The starting design is a 70-residue helical minibinder that lies against bacterial dihydrofolate reductase mainly through its first two helices and the loop between them. All the structures and binding effects described here come from computation, not experiment.

Target sequence: MKISMIVAYGKNWEIGLNNEMLWHISEDFKNFKAITSGHHILMGRKTFESIGKPLPNRTSLVLSNSGFEHSGVHTFSDVQEAFNFARKNAEEELFIIGGANIYESLFPYVDKMYLSEIDFEGVADAFLKPIDFSTWDLEEERSYDEIIEHGKVKSPAWKFKVWVKKD

Starting binder sequence: MTRREEVLEVYRALKDEEPEFLYLELKAILTQMGLPEMRERFSKEWREGKLPPKEFVKMMAEEILEELDR

Backbone model:
């Protein structure tokens, strides 16, 4: 089973502020949907509570030590039990979808990264730990231009990259 | 781009996707508008699940637009 992470971040590794998104990029949501549909997604409790409902067409796994329960999700206090649950269901690729603490603690298990690099710099209270790409191979890259309307940025420039861990 | 145009654009872009994505976008817009009470009310109602998710995010967008027109 491949363990992947998917995340969007700003120039200074920003991923959120007060459990809110920092930018409006509809195409990034469409990429997320296309990549994760039909798969197990793994998240912390705060990330699930921000979404507020299980995403359709996915199997939602929530990490929590507090006995968290919600209709339509599977809760684990041990990440290896979450991984084994996905394996028993014949999962080929499990996606880690946040938040910051979950990305940091589970990074040693990650085999593949789906990264949206956003041309954004601003106030944040949640950050991705900087990644050393020297042990990774770039498999895919797409670039998206800034969208400007009426002299104001409607959507920042961004890149979508897929990195695979070197053997 | 005005807040009104921003709401309409995110709605058009995401109305046919998972309604949770549009919910997250509209929630962030409410935070930027400085309307934490309205945001909190929608967050509670969203979790209560009394409306189908697609109908909820349509109603949420319409109420934000009404607030912007005041």
């Amino acid at each position: 089973m491949k363990i992947s992470m998917i995340v969007a971040y700003g120039k200074n590794w920003e991923i959120g502020l007060n459990n809110e998104m920092l930018w409006h990029i509809s195409e990034d949501f469409k990429n997320f949907k296309a990549i994760t549909s039909g798969h197990h997604i793994l998240m912390g409790r705060k990330t699930f509570e921000s979404i507020g409902k299980p995403l359709p067409n996915r199997t939602s796994l929530v990490l929590s030590n507090s006995g968290f329960e919600h209709s339509g999700v599977h809760t684990f206090s041990d990440v290896q039990e979450a991984f084994n649950f996905a394996r028993k269901n014949a999962e080929e690729e499990l996606f880690i979808i946040g938040g910051a603490n979950i990305y940091e603690s589970l990074f040693p298990y990650v085999d593949k990264m789906y990264l949206s690099e956003i041309d954004f710099e601003g106030v944040a209270d949640a950050f991705l730990k900087p990644i050393d790409f020297s042990t990774w191979d770039l498999e895919e890259e797409r670039s998206y231009d800034e969208i400007i309307e009426h002299g104001k940025v409607k959507s920042p420039a961004w890149k979508f990259k897929v990195w695979v861990k070197k053997d | 781009m005005t807040r009104r145009e921003e709401v309409l654009e995110v709605y058009r872009a995401l109305k046919d996707e998972e309604p949770e994505f549009l919910y997250l976008e509209l929630k962030a817009i409410l935070t930027q508008m400085g309307l934490p009470e309205m945001r909190e009310r929608f967050s509670k109602e969203w979790r209560e699940g009394k409306l189908p998710p697609k109908e909820f995010v349509k109603m949420m967008a319409e109420e934000i637009l009404e607030e912007l027109d005041r």

Helix 2 supplies the hydrophobic centre, where binder F21 and L24 between them cover target F29, F32, I51 and L55. Further along, binder E25 hydrogen-bonds to target H24, and binder K27 to the backbone of target S50. In the preceding loop, E17 and E18 form salt bridges with target K33, and E18 also pairs with target R58. Helix 1 runs past target H24, S26, K30 and K154. From helix 3, R39 pairs with target E20, and W46 lies along the target stretch from I51 to K53. Both chains have a glutamate at position 20, so the two need keeping apart. This binder is the initial working design, and a variant takes its place only by improving on it.

Trial 1 is L24->F, and the variant's predicted grip on the target is far looser than before. The leucine in helix 2 rests against target F29 and I51, whereas with phenylalanine the binder cannot be placed reliably. Both side chains are hydrophobic, so the likely trouble is shape: a broad, rigid ring may not fit where a branched leucine does.

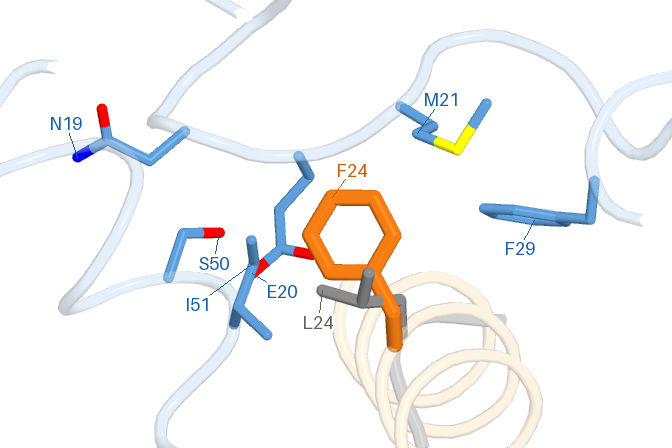
Binder L24->F near target M21, F29, S50 and I51, with the old side chain in gray, the new one in orange and target residues in blue. Dashes in these pictures mark polar contacts in a single prediction; some don't hold up in repeat predictions, and the text doesn't count them.

From what the model says, A13->L in trial 2 likely diminishes binding. The alanine in helix 1 hydrogen-bonds through its backbone to target K30, while the leucine leans on target S26. Elsewhere, binder E20 leaves target I51, F21 leaves target L55, and R39 loses its salt bridge. The added bulk may nudge the binder off better contacts.

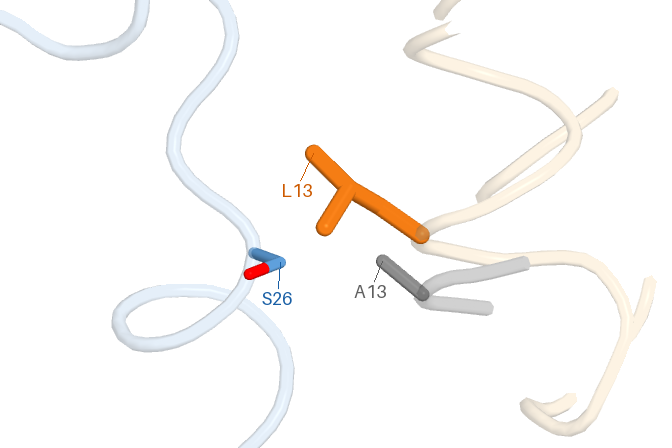
Binder A13->L beside target S26.

Trial 3 modifies the binder through E18->L, and its computed affinity falls steeply. The loop glutamate lies against target K33 and P56 and pairs with the positive charges of target K33 and R58. Leucine cannot form salt bridges, which plausibly accounts for the loss, although there is no dependable structure of the variant complex to inspect.

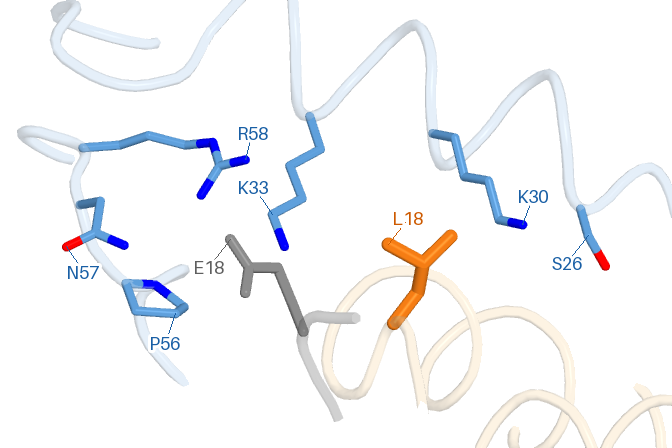
Binder E18->L, laid onto the earlier design's pose, near target K33, P56 and R58.

With E25->F in trial 4, the modelled grip is looser. The helix 2 glutamate touches target H24 and F29 and hydrogen-bonds to the histidine. Phenylalanine keeps both neighbours and adds target S26, but cannot make that bond. The binder's N-terminal end also rearranges, gaining backbone hydrogen bonds to target E149 and K154 while E9 loses its salt bridge. The new contacts apparently do not repay those given up.

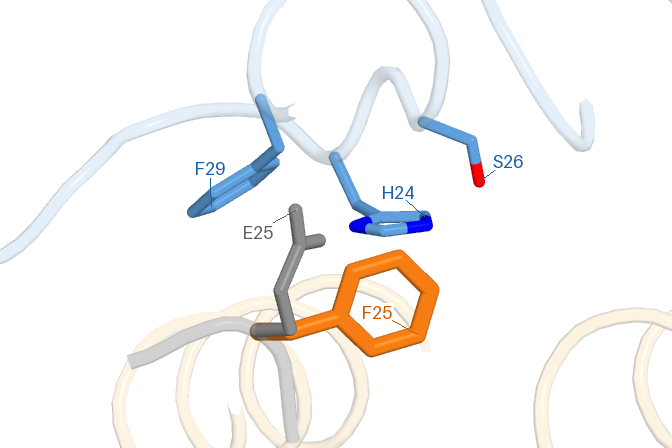
Binder E25->F with target H24, S26 and F29, the old binder laid onto the new pose.

Trial 5 combines E20->L/K27->F, which the model says likely weakens binding a great deal. Binder E20 had lain against target I51 and L55, while K27 touched target E20 and bonded to the target S50 backbone. A leucine might seem suited to those greasy neighbours at I51 and L55, yet no trustworthy binding arrangement emerges. Either helix 2 replacement, or both, could be responsible.

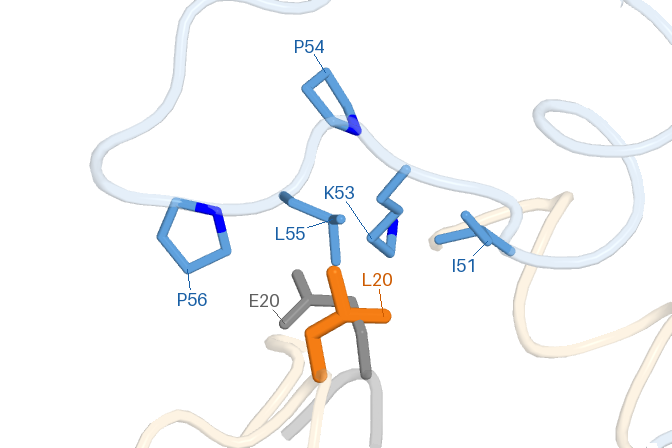
Binder E20->L near target I51, P54, L55 and P56.

In trial 6 the binder takes E9->Q/E18->W, and its predicted affinity drops sharply. E9 in helix 1 had paired with target K154, and E18 with target K33 and R58. Both negative charges go, a bulky ring enters the loop, and the binder's placement becomes uncertain. This echoes trial 3, though the two replacements cannot be separated here.

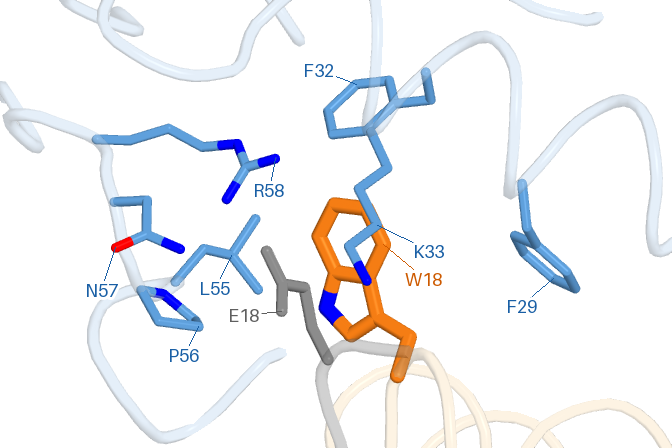
Binder E18->W among target F32, K33, L55, P56 and R58.

Trial 7 is A28->R, and this variant's predicted grip is tighter than before. The helix 2 alanine only grazes target E20, M21 and H24, whereas arginine reaches far enough to rest on target M21. It makes no salt bridge, so its long aliphatic stem may matter more than its charge. Binder V10 now meets target H24 and T31 hydrogen-bonds to target E20, though some contacts lapse, including the bond from E6 to target H24. This variant becomes the working design.

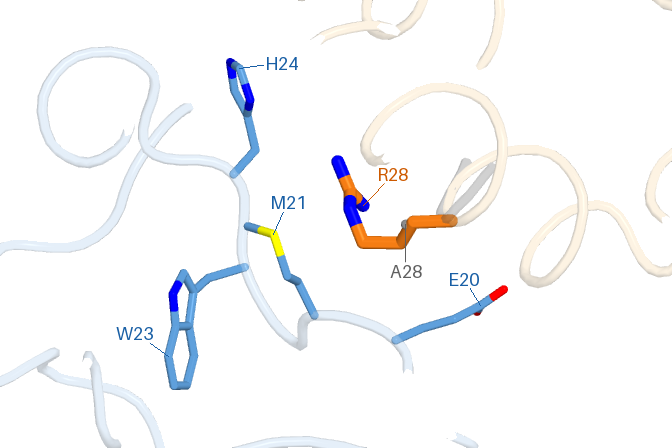
Binder A28->R beside target E20, M21, W23 and H24.

According to the model, W46->N in trial 8 likely diminishes binding severely. The helix 3 tryptophan spreads over target G52 and K53 and hydrogen-bonds to the backbone of target I51. Asparagine retains only the bond from its own backbone to target K53. Glycine leaves the target's main chain exposed to a flat ring, and a short amide probably cannot cover that surface. A new contact between binder Y23 and target I51 does not compensate.

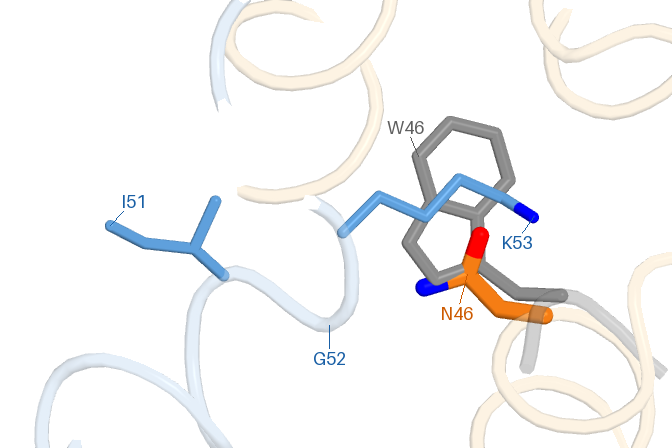
Binder W46->N alongside target I51, G52 and K53.

Trial 9 brings in V10->L/R39->H, and the computed affinity falls. In helix 1, leucine touches target H24 just as valine did. In helix 3, histidine exchanges the arginine's salt bridge to target E20 for a hydrogen bond, and elsewhere binder E18 sits less closely against target R58. The lost charge pair is the more evident suspect, but neither replacement is tested alone.

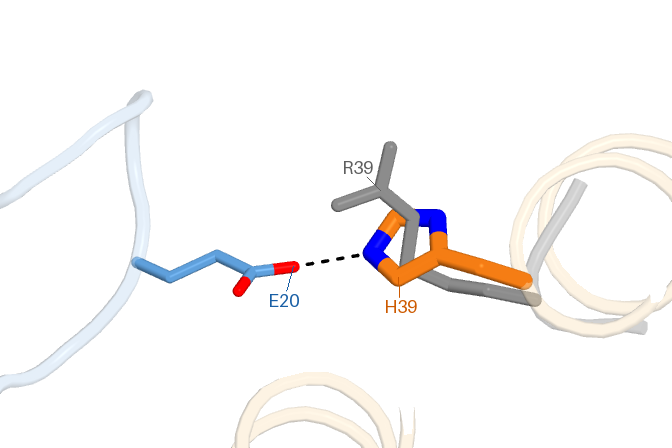
Binder R39->H next to target E20.

The K27->Y variant of trial 10 is predicted to hold the target far more loosely. In the working design, this helix 2 lysine hydrogen-bonds to both the backbone and the side chain of target S50. Tyrosine gives up those bonds and rests against target E20. A slender, flexible amine seems to suit this polar spot better than a rigid ring, whose bulk may carry a cost of its own.

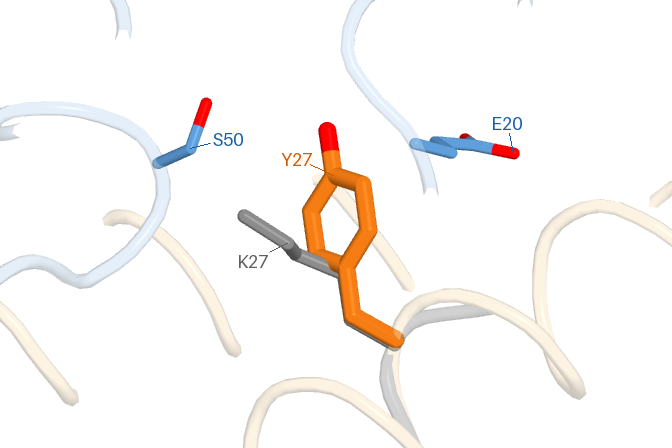
Binder K27->Y with target E20 and S50.

Trial 11 pairs E20->Q/E25->Y, which by the model's account likely has little effect on binding. Binder Q20 stays against target I51 and L55, and its amide, now able to donate a hydrogen bond, finds the backbone of target P54. Binder Y25 still touches target H24 but loses the hydrogen bond to it and the contact with target F29. A gain may be cancelling a loss, and neither replacement is carried forward.

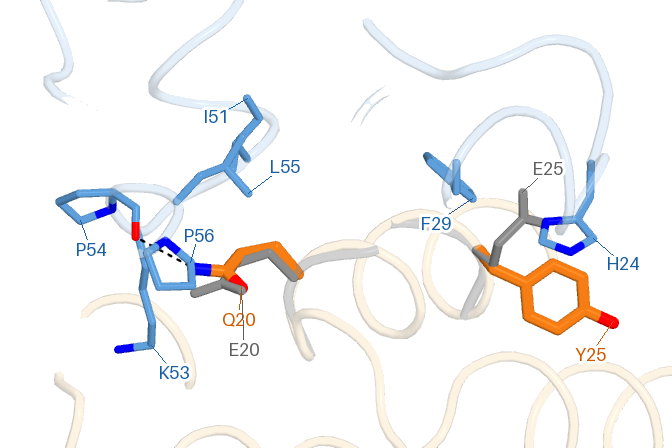
Binder E20->Q/E25->Y near target H24, F29, I51, P54 and L55.

Trial 12 alters the binder through E17->A/E25->L, and its expected affinity falls a long way. The loop glutamate had lain against target K30 and paired with target K33, while alanine makes no lasting contact. Binder L25 stays beside target H24 and F29 without the hydrogen bond, and helix 1 loses contacts at V10 and L14. Removing two polar anchors together probably does the damage, in unknown shares.

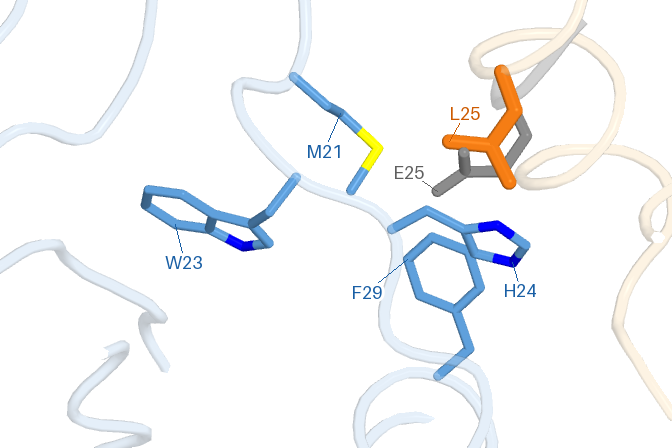
Binder E25->L beside target M21, W23, H24 and F29.

With Y23->E/W46->K in trial 13, the predicted grip is much looser. Y23 in helix 2 only skims target S50 and I51, while W46 lies fully against target G52 and K53. The variant finds no convincing position on the target. Trial 8 suggests that losing the tryptophan could be enough, and a lysine near target K53 may add repulsion, but the new glutamate could also contribute.

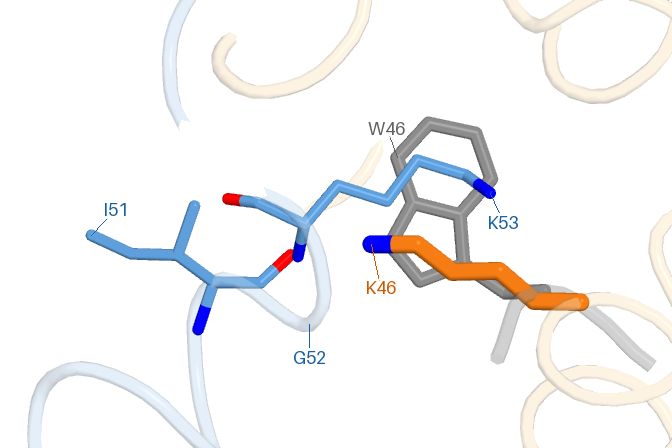
Binder W46->K, laid onto the earlier design's pose, with target I51, G52 and K53.

The model indicates that E18->Q, in trial 14, likely weakens binding. Glutamine has nearly the shape of glutamate and remains against target K33 and P56, but the salt bridges to target K33 and R58 give way to a hydrogen bond with the arginine. Binder E20 also slips off target I51, and T31 loses its bond to target E20. Such a conservative change points to the charge itself being useful in this loop.

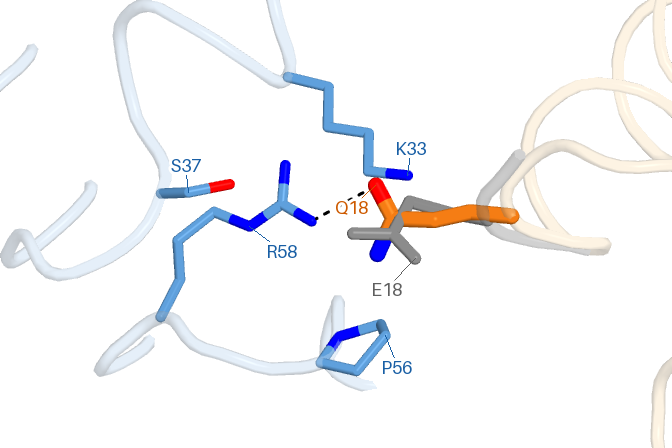
Binder E18->Q near target K33, S37, P56 and R58.

In trial 15 the binder receives K27->Q/R28->A, and its computed affinity holds about steady. Binder Q27 makes no consistent contact in place of the bonds to target S50, and position 28 trades target M21 for target H24 and F29. The whole binder shifts, so that E18 bonds to target N57 and F21 regains target L55, while E9 parts from target K154. The new seating may offset the losses, which shows that K27 is not required in every setting. The working design stays as it is.

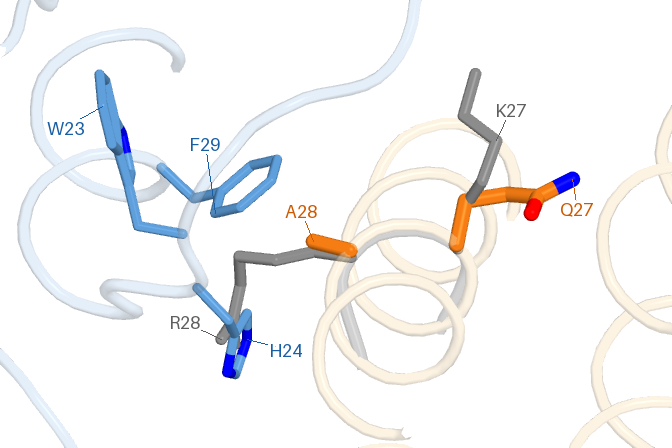
Binder K27->Q/R28->A with target W23, H24 and F29, the old binder laid onto the new pose.

Trial 16 is L24->Y, and the modelled grip is far looser than before. In the working design the leucine sits on target I51, and tyrosine leaves it for target M21, F29 and S50. These contacts alone do not explain so large a loss. Taken with trial 1, the result suggests that an aromatic ring fits poorly here, however many neighbours it reaches.

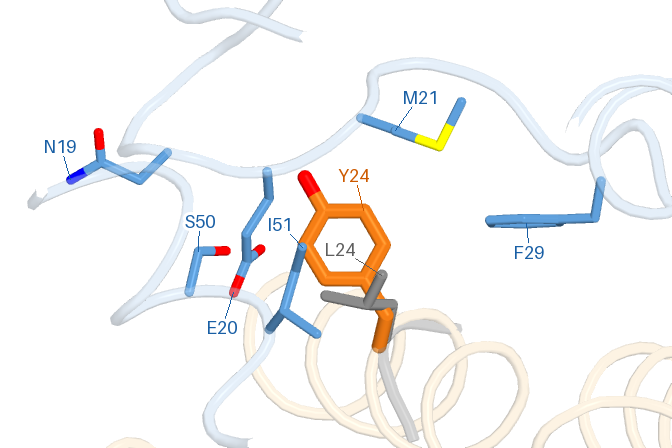
Binder L24->Y among target M21, F29, S50 and I51.

From what the model says, R28->V/R47->V in trial 17 likely enhances binding. Where R28 rested on target M21, the compact, branched valine nestles against target M21, W23 and H24. Position 47 in helix 3 hardly reaches target G52 with either side chain. Binder E6 recovers its hydrogen bond to target H24, while E25 loses its own and is found bonded to target S26 and the neighbouring backbone. Binder L14 also leaves target F29. The contacts point to V28 as the source of the gain, but no variant isolates it, and both replacements are kept.

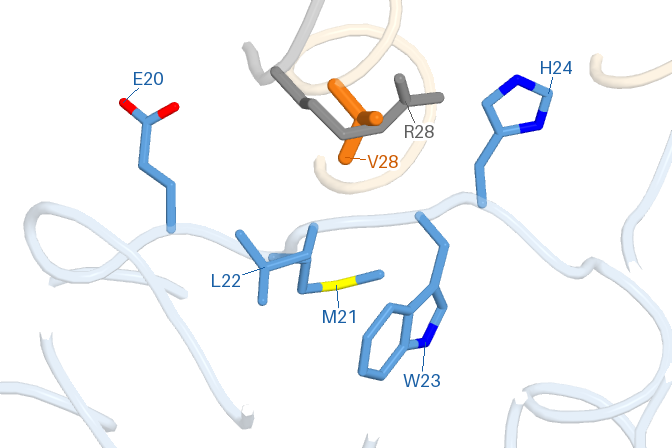
Binder R28->V beside target E20, M21, L22, W23 and H24.

That variant is the best design of the run. It differs from the start by A28->V/R47->V, has a confidently modelled interface, and is predicted to bind far better than the starting design.

Final binder sequence: MTRREEVLEVYRALKDEEPEFLYLELKVILTQMGLPEMRERFSKEWVEGKLPPKEFVKMMAEEILEELDR

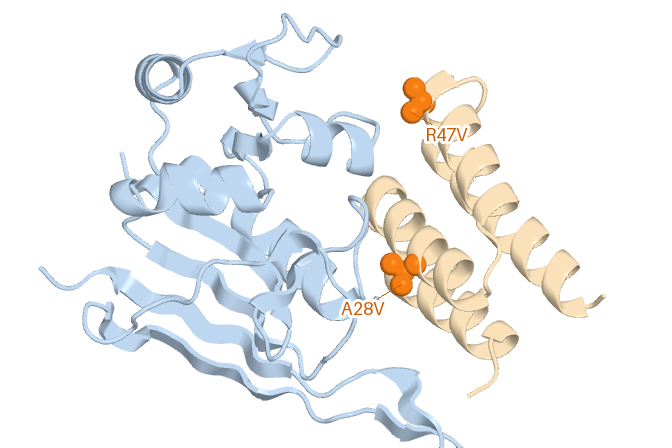
The whole final complex, with the target in pale blue, the binder in pale orange and the side chains changed by A28->V/R47->V as orange spheres.

For this target, the predictions favor a closely fitted hydrophobic centre on helix 2. Binder F21 covers target F29, F32 and L55, leucine at 24 fits among target M21, F29 and I51, and a compact nonpolar side chain at 28 appears to suit target M21, W23 and H24. At one edge they favor tryptophan at binder position 46, lying along target G52 and K53.

Around that centre, the predictions favor complementary charges and hydrogen bonds. The clearest case is glutamate at binder position 18, facing target K33 and R58. Binder E17 opposite target K33 and R39 opposite target E20 also look worth keeping, though their evidence comes from paired replacements. Binder E25 near target H24 and S26, and K27 at target S50, are the safer choices, even if each can be exchanged in a particular combination. The changes to avoid, as modelled, are aromatic rings at binder positions 24 and 27, extra bulk at 13, purely hydrophobic side chains at 25, loss of the negative charge at 18 and loss of the tryptophan at 46.